# Antibody mutations against a Streptomyces Activator of Hsp90 ATPase 1 family protein

The target is an Activator of Hsp90 ATPase 1 family protein from Streptomyces: MTTTLPLRAHVADGRYTVSTIELVDPMPDGMAFETMVFDTIVDDEVDSRRYRTSTEAVSGHAAFLREIQLIEDALAP

The starting Fv, with heavy (HC) and light (LC) chains each numbered sequentially: VH: QVQLVQSGAEVKKPGASVKVSCKAFGYNFTTTYIHWVRQAPGQGLEWVGWIKPADGETNYAQKFQGRVTMTRDTSISTAYMELSRLRSDDTAVYYCARENIISRALDIWGQGTMVTVSS VL: DIQMTQSPSSVSASVGDRVTIACRASESLAIGLNWYQQRPGKAPQLLIYASTFLQSGVPSRFSGSGSGTDFTLTINSLQPEDFATYYCQQNYKGIVTFGGGTKLEIK

Predicted structure:
């Protein structure tokens, strides 16, 4: 198994940047990986998710991209 | 950790006003909306309104128009809801909740503030 | 405003049962709706957003479906911690409406 972190992608025509990394200092509860979503319109991070394993983080990154795109498509005229 | 922490329980007489606070932690307070939702004892959830912390824009449920005022102080990441001319049927738990900008769902809720209006 | 009609208002079930809760909107919802769980004495918690997506940390026995005006929440293999009240909710064009709630009780 090969971990391919960090991961970074753009979604919704570049409105959102989704970045998934291994944390330098894991959280006390064992969370060691994080996805961050940056919104280029509000110019800041607007959501995040944390994971215990790299496998969960890779899967979670992909799921987050799919969810954002589907919701943005539903909101589009 | 993302969370919303509300002010403590209030006991008020009819005709008074109450102001409940909601302090945000762990995210940029100005990126999305704060909603207020109340729940009378044994009853369902009732939306009171929202405030947009970035600019102070508000939208109130018609039932509360003229009696509710929502404000915020971005320097301390705190939203407020003030309800005036209280009556006994305003007795409820008042929640604040964050709207997630992506999902548009209320993904983080405060612990609730009990407001009791009695003579 | 969009009305949300939730049914049933209460349901009795046993651990291990499959339970389905319905919510109907008075108008078609483009993004769909959200589902919340509220345990006694606690704040509501988001379960499902945009009709079908599980919130992070929500067990996979919960699922949502539906589109347009008719939506369902399904709990497969009911657990003791699932006895709570469930609300549907829409946030369309800046107006929020909740369903009346469904109280799930132990049989």
């Amino acid at each position: 198994m090969t971990t391919t972190l960090p991961l970074r992608a753009h979604v919704a025509d570049g409105r959102y940047t989704v970045s998934t990394i291994e944390l330098v200092d894991p959280m006390p509860d064992g969370m060691a990986f994080e996805t961050m979503v940056f919104d280029t319109i509000v110019d800041d991070e607007v959501d995040s998710r944390r994971y215990r394993t790299s496998t969960e983080a890779v899967s979670g990154h992909a799921a987050f991209l799919r969810e954002i795109q589907l919701i943005e498509d539903a909101l589009a005229p | 950790q993302v969370q919303l922490v509300q002010s403590g329980a209030e006991v008020k007489k009819p005709g008074a006003s109450v102001k409940v606070s909601c302090k945000a932690f762990g995210y940029n307070f100005t990126t999305t909306y704060i909603h207020w939702v109340r729940q009378a004892p044994g009853q369902g959830l009732e939306w009171v309104g929202w405030i947009k912390p970035a600019d102070g824009e508000t939208n109130y449920a018609q039932k509360f128009q003229g009696r509710v005022t929502m404000t915020r102080d971005t320097s301390i990441s705190t939203a407020y809801m003030e309800l005036s001319r209280l009556r006994s049927d305003d007795t409820a738990v008042y929640y604040c909740a964050r709207e997630n900008i992506i999902s548009r769902a209320l993904d983080i809720w405060g612990q609730g503030t009990m407001v009791t209006v009695s003579s | 405003d969009i009305q949300m009609t939730q049914s049933p208002s209460s349901v009795s079930a046993s651990v291990g049962d499959r339970v389905t809760i319905a919510c109907r909107a008075s108008e078609s919802l483009a993004i769909g709706l959200n589902w919340y769980q509220q345990r006694p004495g606690k704040a509501p918690q988001l379960l499902i957003y945009a009709s079908t997506f599980l919130q992070s940390g929500v067990p996979s026995r919960f699922s949502g479906s539906g589109s347009g005006t008719d939506f369902t929440l399904t709990i497969n293999s009911l657990q003791p911690e699932d006895f709570a009240t469930y609300y549907c909710q829409q946030n369309y064009k800046g107006i929020v409406t909740f369903g009346g709630g469904t109280k799930l009780e132990i049989k």

Every structure and outcome here comes from computation rather than from measurement.

## HC I102R and LC Y49Q

With HC I102R and LC Y49Q, computed binding falls far below the start, which remains the running best. HC I102 sits among target Y16, V37, V46, D47 and I68, while LC Y49 hydrogen-bonds to target R49 and E67. The mutant cannot be placed reliably. Burying a charge in mostly hydrophobic surroundings is a plausible cause, but either mutation could contribute.

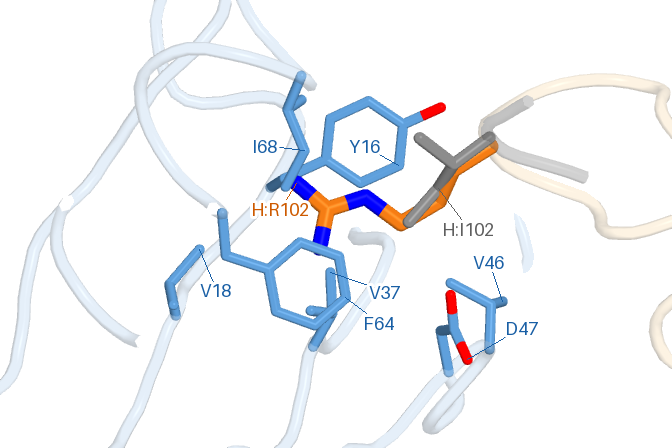
HC I102R is overlaid on the earlier pose near target Y16, V37, V46 and I68, with the old side chain gray, the new orange and target residues blue. Throughout, dashed lines are the polar contacts of just the one model drawn; the description keeps to bonds found in a majority of the models.

## HC N28R

HC N28R leaves computed binding about the same. In CDR-H1, a hydrogen bond to target D44 becomes a salt bridge, apparently an even trade. The running best keeps asparagine.

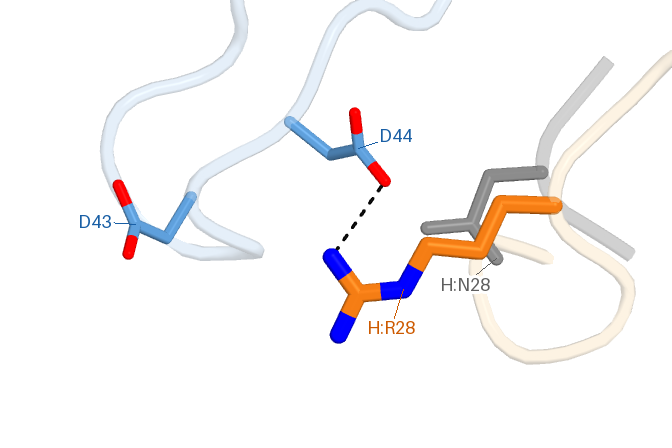
HC N28R is shown beside target D43 and D44.

## HC I101R and HC R104Y

The CDR-H3 mutant with HC I101R and R104Y is predicted to bind better and becomes the running best. HC R101 keeps isoleucine's contact with target V46, reaches V42 and forms a salt bridge with D39, despite the nearby positive R15. HC Y104 rests against target L75, which arginine only grazed. Both suit their surroundings, so neither earns sole credit.

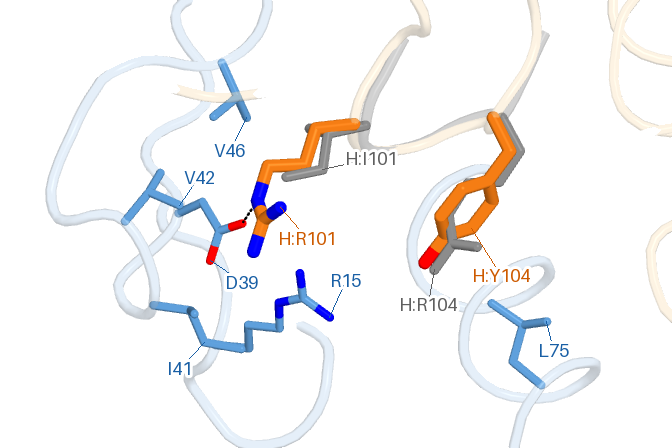
HC I101R and R104Y appear with target R15, D39, V42, V46 and L75.

## HC R101W and LC F53Y

Combining HC R101W with LC F53Y is computed to be highly unfavorable, and neither is kept. Tryptophan cannot supply the salt bridge to target D39, and tyrosine adds a hydroxyl where LC F53 lies against target E67 and L70. Without a dependable model of the complex, the cause stays open.

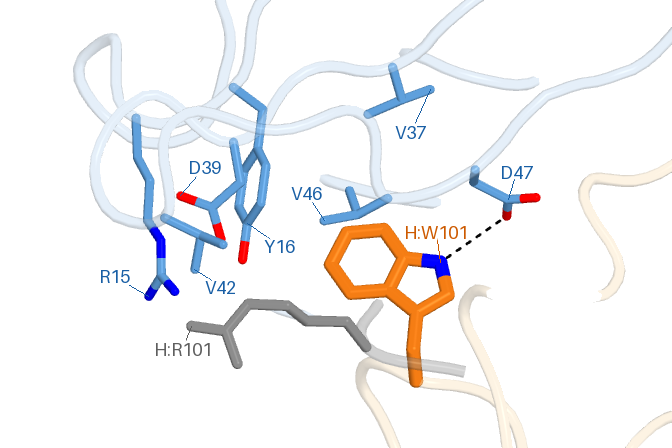
HC R101W is shown among target R15, D39, V42 and V46.

## HC I102H and HC Y104F

Computed binding drops steeply with HC I102H and Y104F, and both are discarded. No trustworthy pose emerges. A polar ring probably suits the patch around target V37 and V46 poorly, although removing the hydroxyl from HC Y104, beside target L75, may also matter.

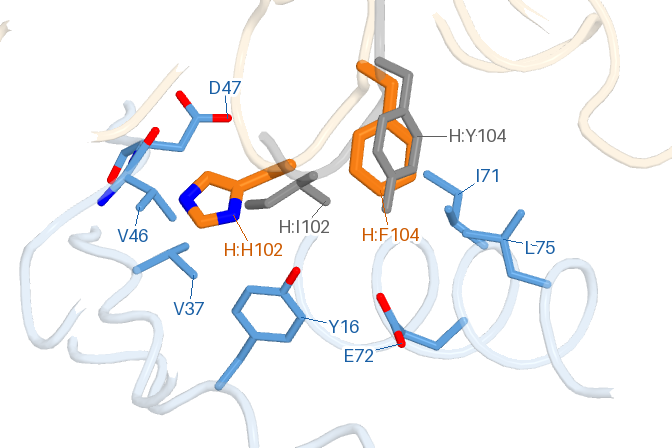
HC I102H and Y104F are overlaid on the earlier pose near target V37, V46 and L75.

## HC Y104A and LC Y49V

The mutant carrying HC Y104A and LC Y49V is predicted to bind far worse than the running best. Its placement is uncertain, but the smaller side chains presumably give up aromatic packing against target L75 and I71, and valine cannot replace the hydrogen bonds to target R49 and E67.

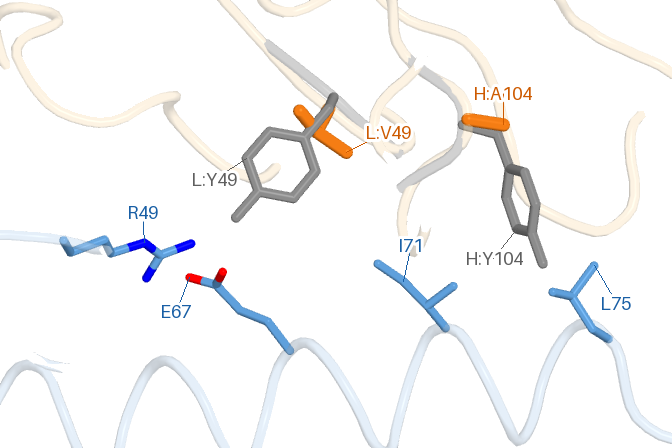
LC Y49V and HC Y104A are overlaid on the earlier pose with target R49, E67, I71 and L75.

## LC F53K

LC F53K sends computed binding sharply down and is dropped. The CDR-L2 phenylalanine lies along the target helix at E67 and L70. Lysine might seem a good partner for that glutamate, yet no reliable complex results, suggesting that the ring's packing matters more than a complementary charge.

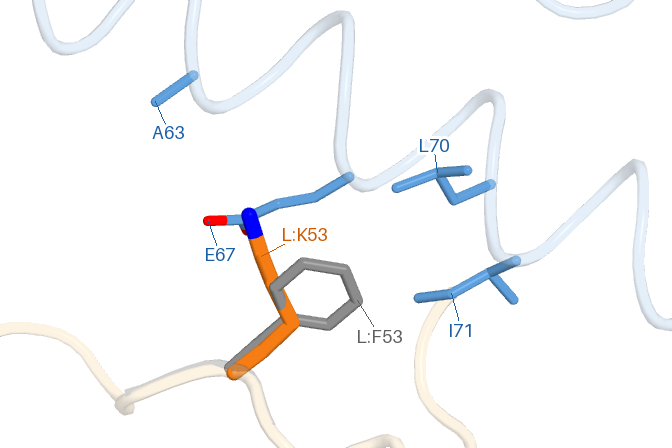
LC F53K is overlaid on the earlier pose beside target E67, L70 and I71.

## HC T32F

HC T32F is computed to be favorable and joins the running best. Threonine has no stable target contact, whereas phenylalanine reaches target V46, probably extending the hydrophobic interface. HC T31 also gains a hydrogen bond to target D44, and HC D107 no longer sits near the like-charged target D47. HC N28 and I102 lose their packing against target D44 and D47, respectively.

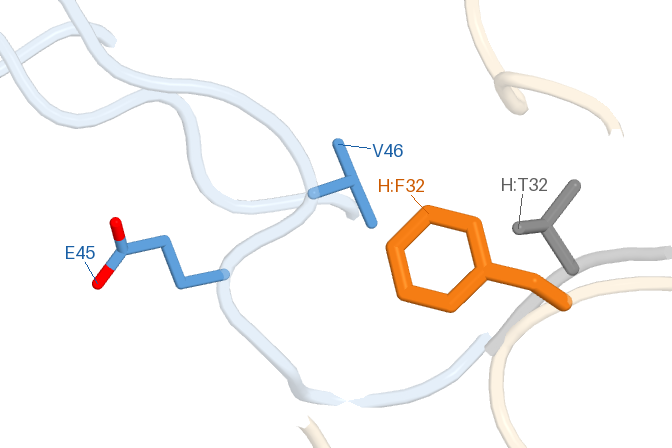
HC T32F is shown with target E45 and V46.

## HC T31R and LC G32V

With HC T31R and LC G32V, computed binding goes down, so neither is retained. HC R31 replaces threonine's hydrogen bond to target D44 with a salt bridge and bonds to the V42 backbone. LC V32 presses against target L75, which glycine only brushed, but LC I31 loses that contact. These apparent gains do not explain the decline.

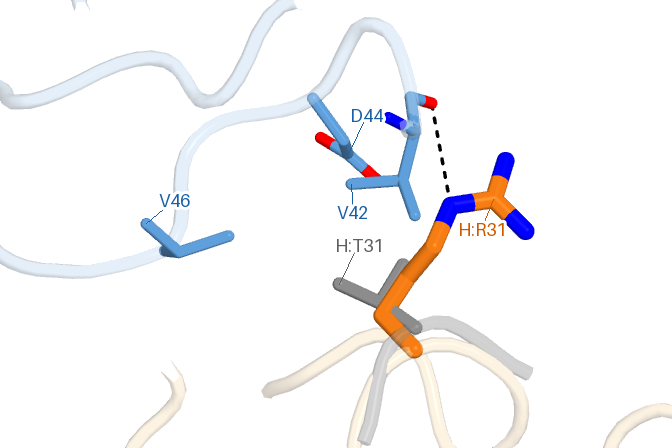
HC T31R appears beside target V42, D44 and V46.

## HC N28H and LC A30F

Together, HC N28H and LC A30F are computed to be strongly unfavorable and are set aside. HC H28 loses asparagine's hydrogen bond to target D44 and only skims E34, E45, S48 and R50, suggesting a shifted pose. LC F30, like alanine, makes little contact, and LC I31 loses its hold on target L75.

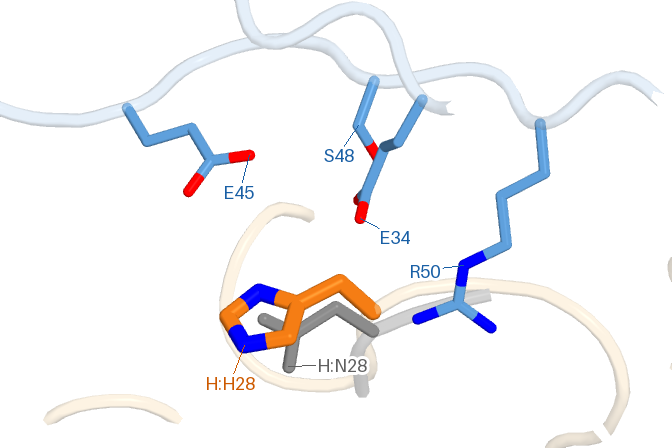
HC N28H is shown near target E34, E45, S48 and R50, with the old binder overlaid on the new pose.

## HC N100H and LC A30V

The HC N100H and LC A30V mutant is predicted to bind worse than the running best. Histidine keeps the hydrogen bond to target D47 and adds packing there, while valine makes firmer contact with target L75. However, HC I102 loses target V37, which may cost more than those additions return.

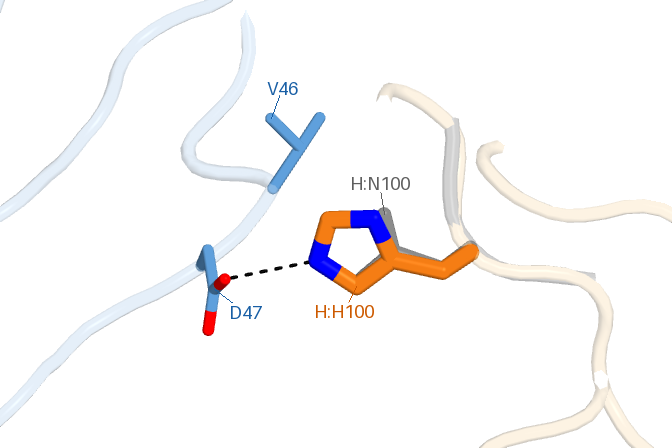
HC N100H is drawn with target V46 and D47.

## HC N100T and HC I102L

HC N100T with I102L lowers computed binding greatly, and both are rejected. The bound arrangement is unresolved. Threonine may be too short to reach target D47 as asparagine does, and leucine's different branching may fit poorly among target Y16, V37, V46 and I68. Even conservative mutations can be costly.

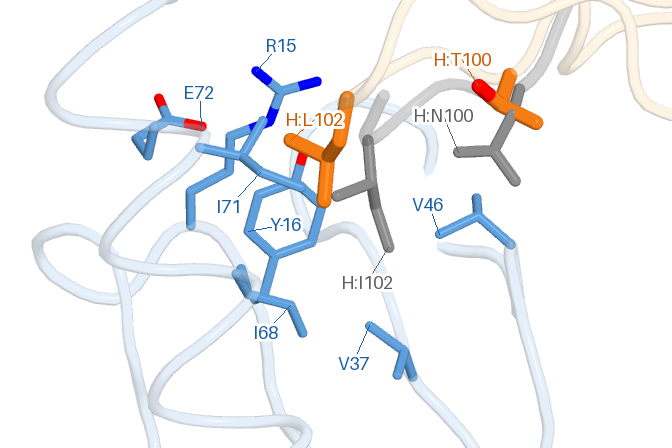
HC I102L and N100T are overlaid on the earlier pose near target Y16, V37, V46 and I68.

## HC R101V and LC G32L

With HC R101V and LC G32L, the antibody is predicted to bind about as well, and the running best stands. Valine keeps target V46 but gives up V42 and the D39 salt bridge. Leucine settles against target A74 and L75, LC A30 gains target A74, and LC I31 trades target L75 for L70. The added packing may offset the losses.

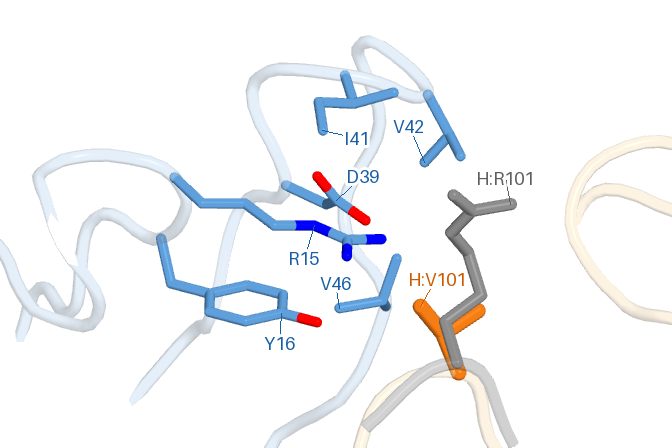
HC R101V appears among target R15, D39, V42 and V46.

## HC T31S and LC A50R

Computed binding plunges with HC T31S and LC A50R, so neither is carried forward. Serine retains the hydroxyl that can bond to target D44, whereas arginine puts bulk and charge where a small alanine meets target I71. Crowding there seems likelier to matter, though no credible pose is available to show it.

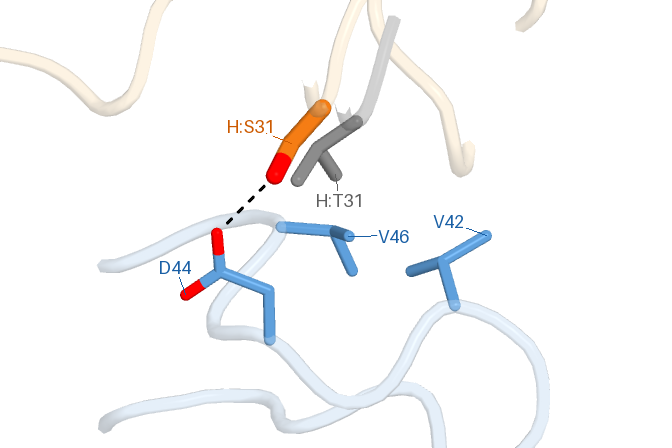
HC T31S is shown near target V42, D44 and V46.

## LC L29I and LC T52Q

Computed binding goes up with LC L29I and T52Q, and both enter the running best. Isoleucine only brushes target L75, as leucine did, and glutamine just reaches target L70, where threonine had no steady contact. HC I102 regains target D47. The direct contacts explain little, so the effect may come through loop positioning.

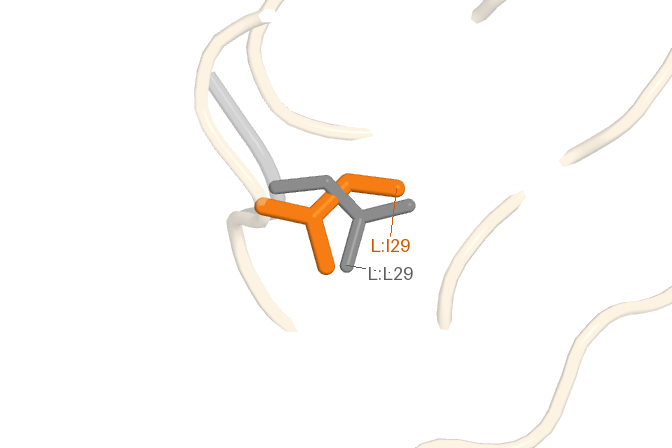
LC L29I is shown with no target residue close enough to draw.

## HC T31S and LC Y49R

The pairing of HC T31S and LC Y49R is computed to be roughly neutral and is not kept. Serine preserves the hydrogen bond to target D44 and adds contact with V42. LC R49 trades tyrosine's hydrogen bonds and packing for a salt bridge to target E67, close to the like-charged target R49. Serine's tolerance here points toward LC A50R as the earlier problem.

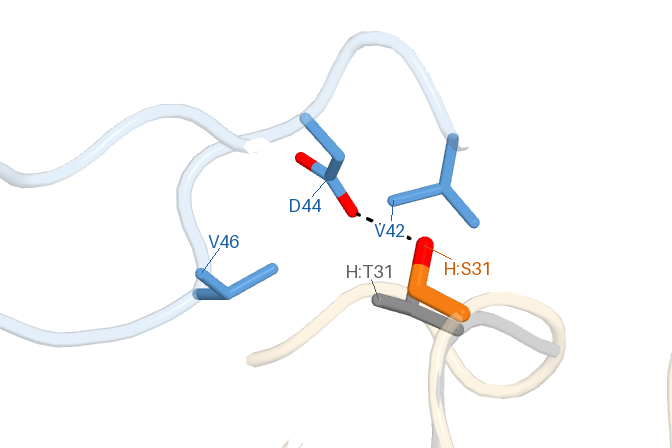
HC T31S is drawn beside target V42, D44 and V46.

## HC Y104W

The HC Y104W mutant is predicted to bind worse, so tyrosine stays. Both rings contact target L75, but HC R101 loses a backbone hydrogen bond to target Y16, and HC I102 loses target D47. The larger ring may displace the rest of CDR-H3.

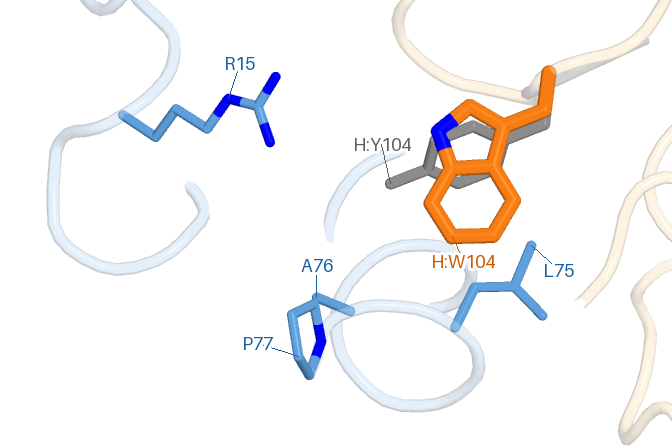
HC Y104W appears with target R15, L75, A76 and P77.

## HC R101D and LC I31F

HC R101D with LC I31F is computed to be very unfavorable, leaving the running best unchanged. The mutant has no reliable placement. Aspartate could repel target D39, arginine's former partner, while phenylalanine may be too bulky where LC I31 meets target I71, A74 and L75.

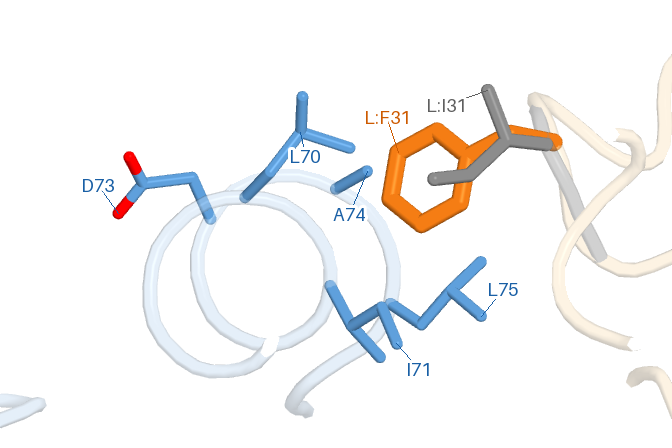
LC I31F is overlaid on the earlier pose near target I71, A74 and L75.

## The final design and what this target wants

The overall best carries HC T32F, I101R and R104Y with LC L29I and T52Q, and is predicted to bind far better than the start, with a confidently modelled interface: VH: QVQLVQSGAEVKKPGASVKVSCKAFGYNFTTFYIHWVRQAPGQGLEWVGWIKPADGETNYAQKFQGRVTMTRDTSISTAYMELSRLRSDDTAVYYCARENRISYALDIWGQGTMVTVSS VL: DIQMTQSPSSVSASVGDRVTIACRASESIAIGLNWYQQRPGKAPQLLIYASQFLQSGVPSRFSGSGSGTDFTLTINSLQPEDFATYYCQQNYKGIVTFGGGTKLEIK

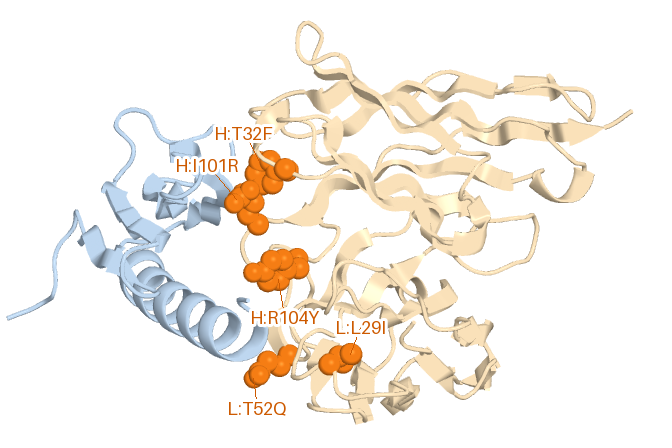
The final complex shows the target in pale blue, the binder in pale orange and side chains that differ from the start as orange spheres.

The predictions favor well-fitted hydrophobic packing in two areas. Around the target's strands, HC I102 sits against Y16, V37 and V46, and an aromatic HC F32 adds cover over target V46. Along the target helix from E67 to L75, they favor rings at LC F53 and HC Y104, alongside an aliphatic LC I31 and a small LC A50.

Polar side chains meet the surrounding acids: HC N28 and T31 at target D44, HC N100 at target D47, HC R101 at target D39, and LC Y49 at target E67. Several of these accept alternatives, and a new salt bridge does not guarantee better computed binding.

The predictions argue most directly against lysine at LC 53 and tryptophan at HC 104. Paired mutations also suggest, less certainly, avoiding any of the tested replacements for HC I102, an acid at HC 101, and bulk at LC 31 or LC 50.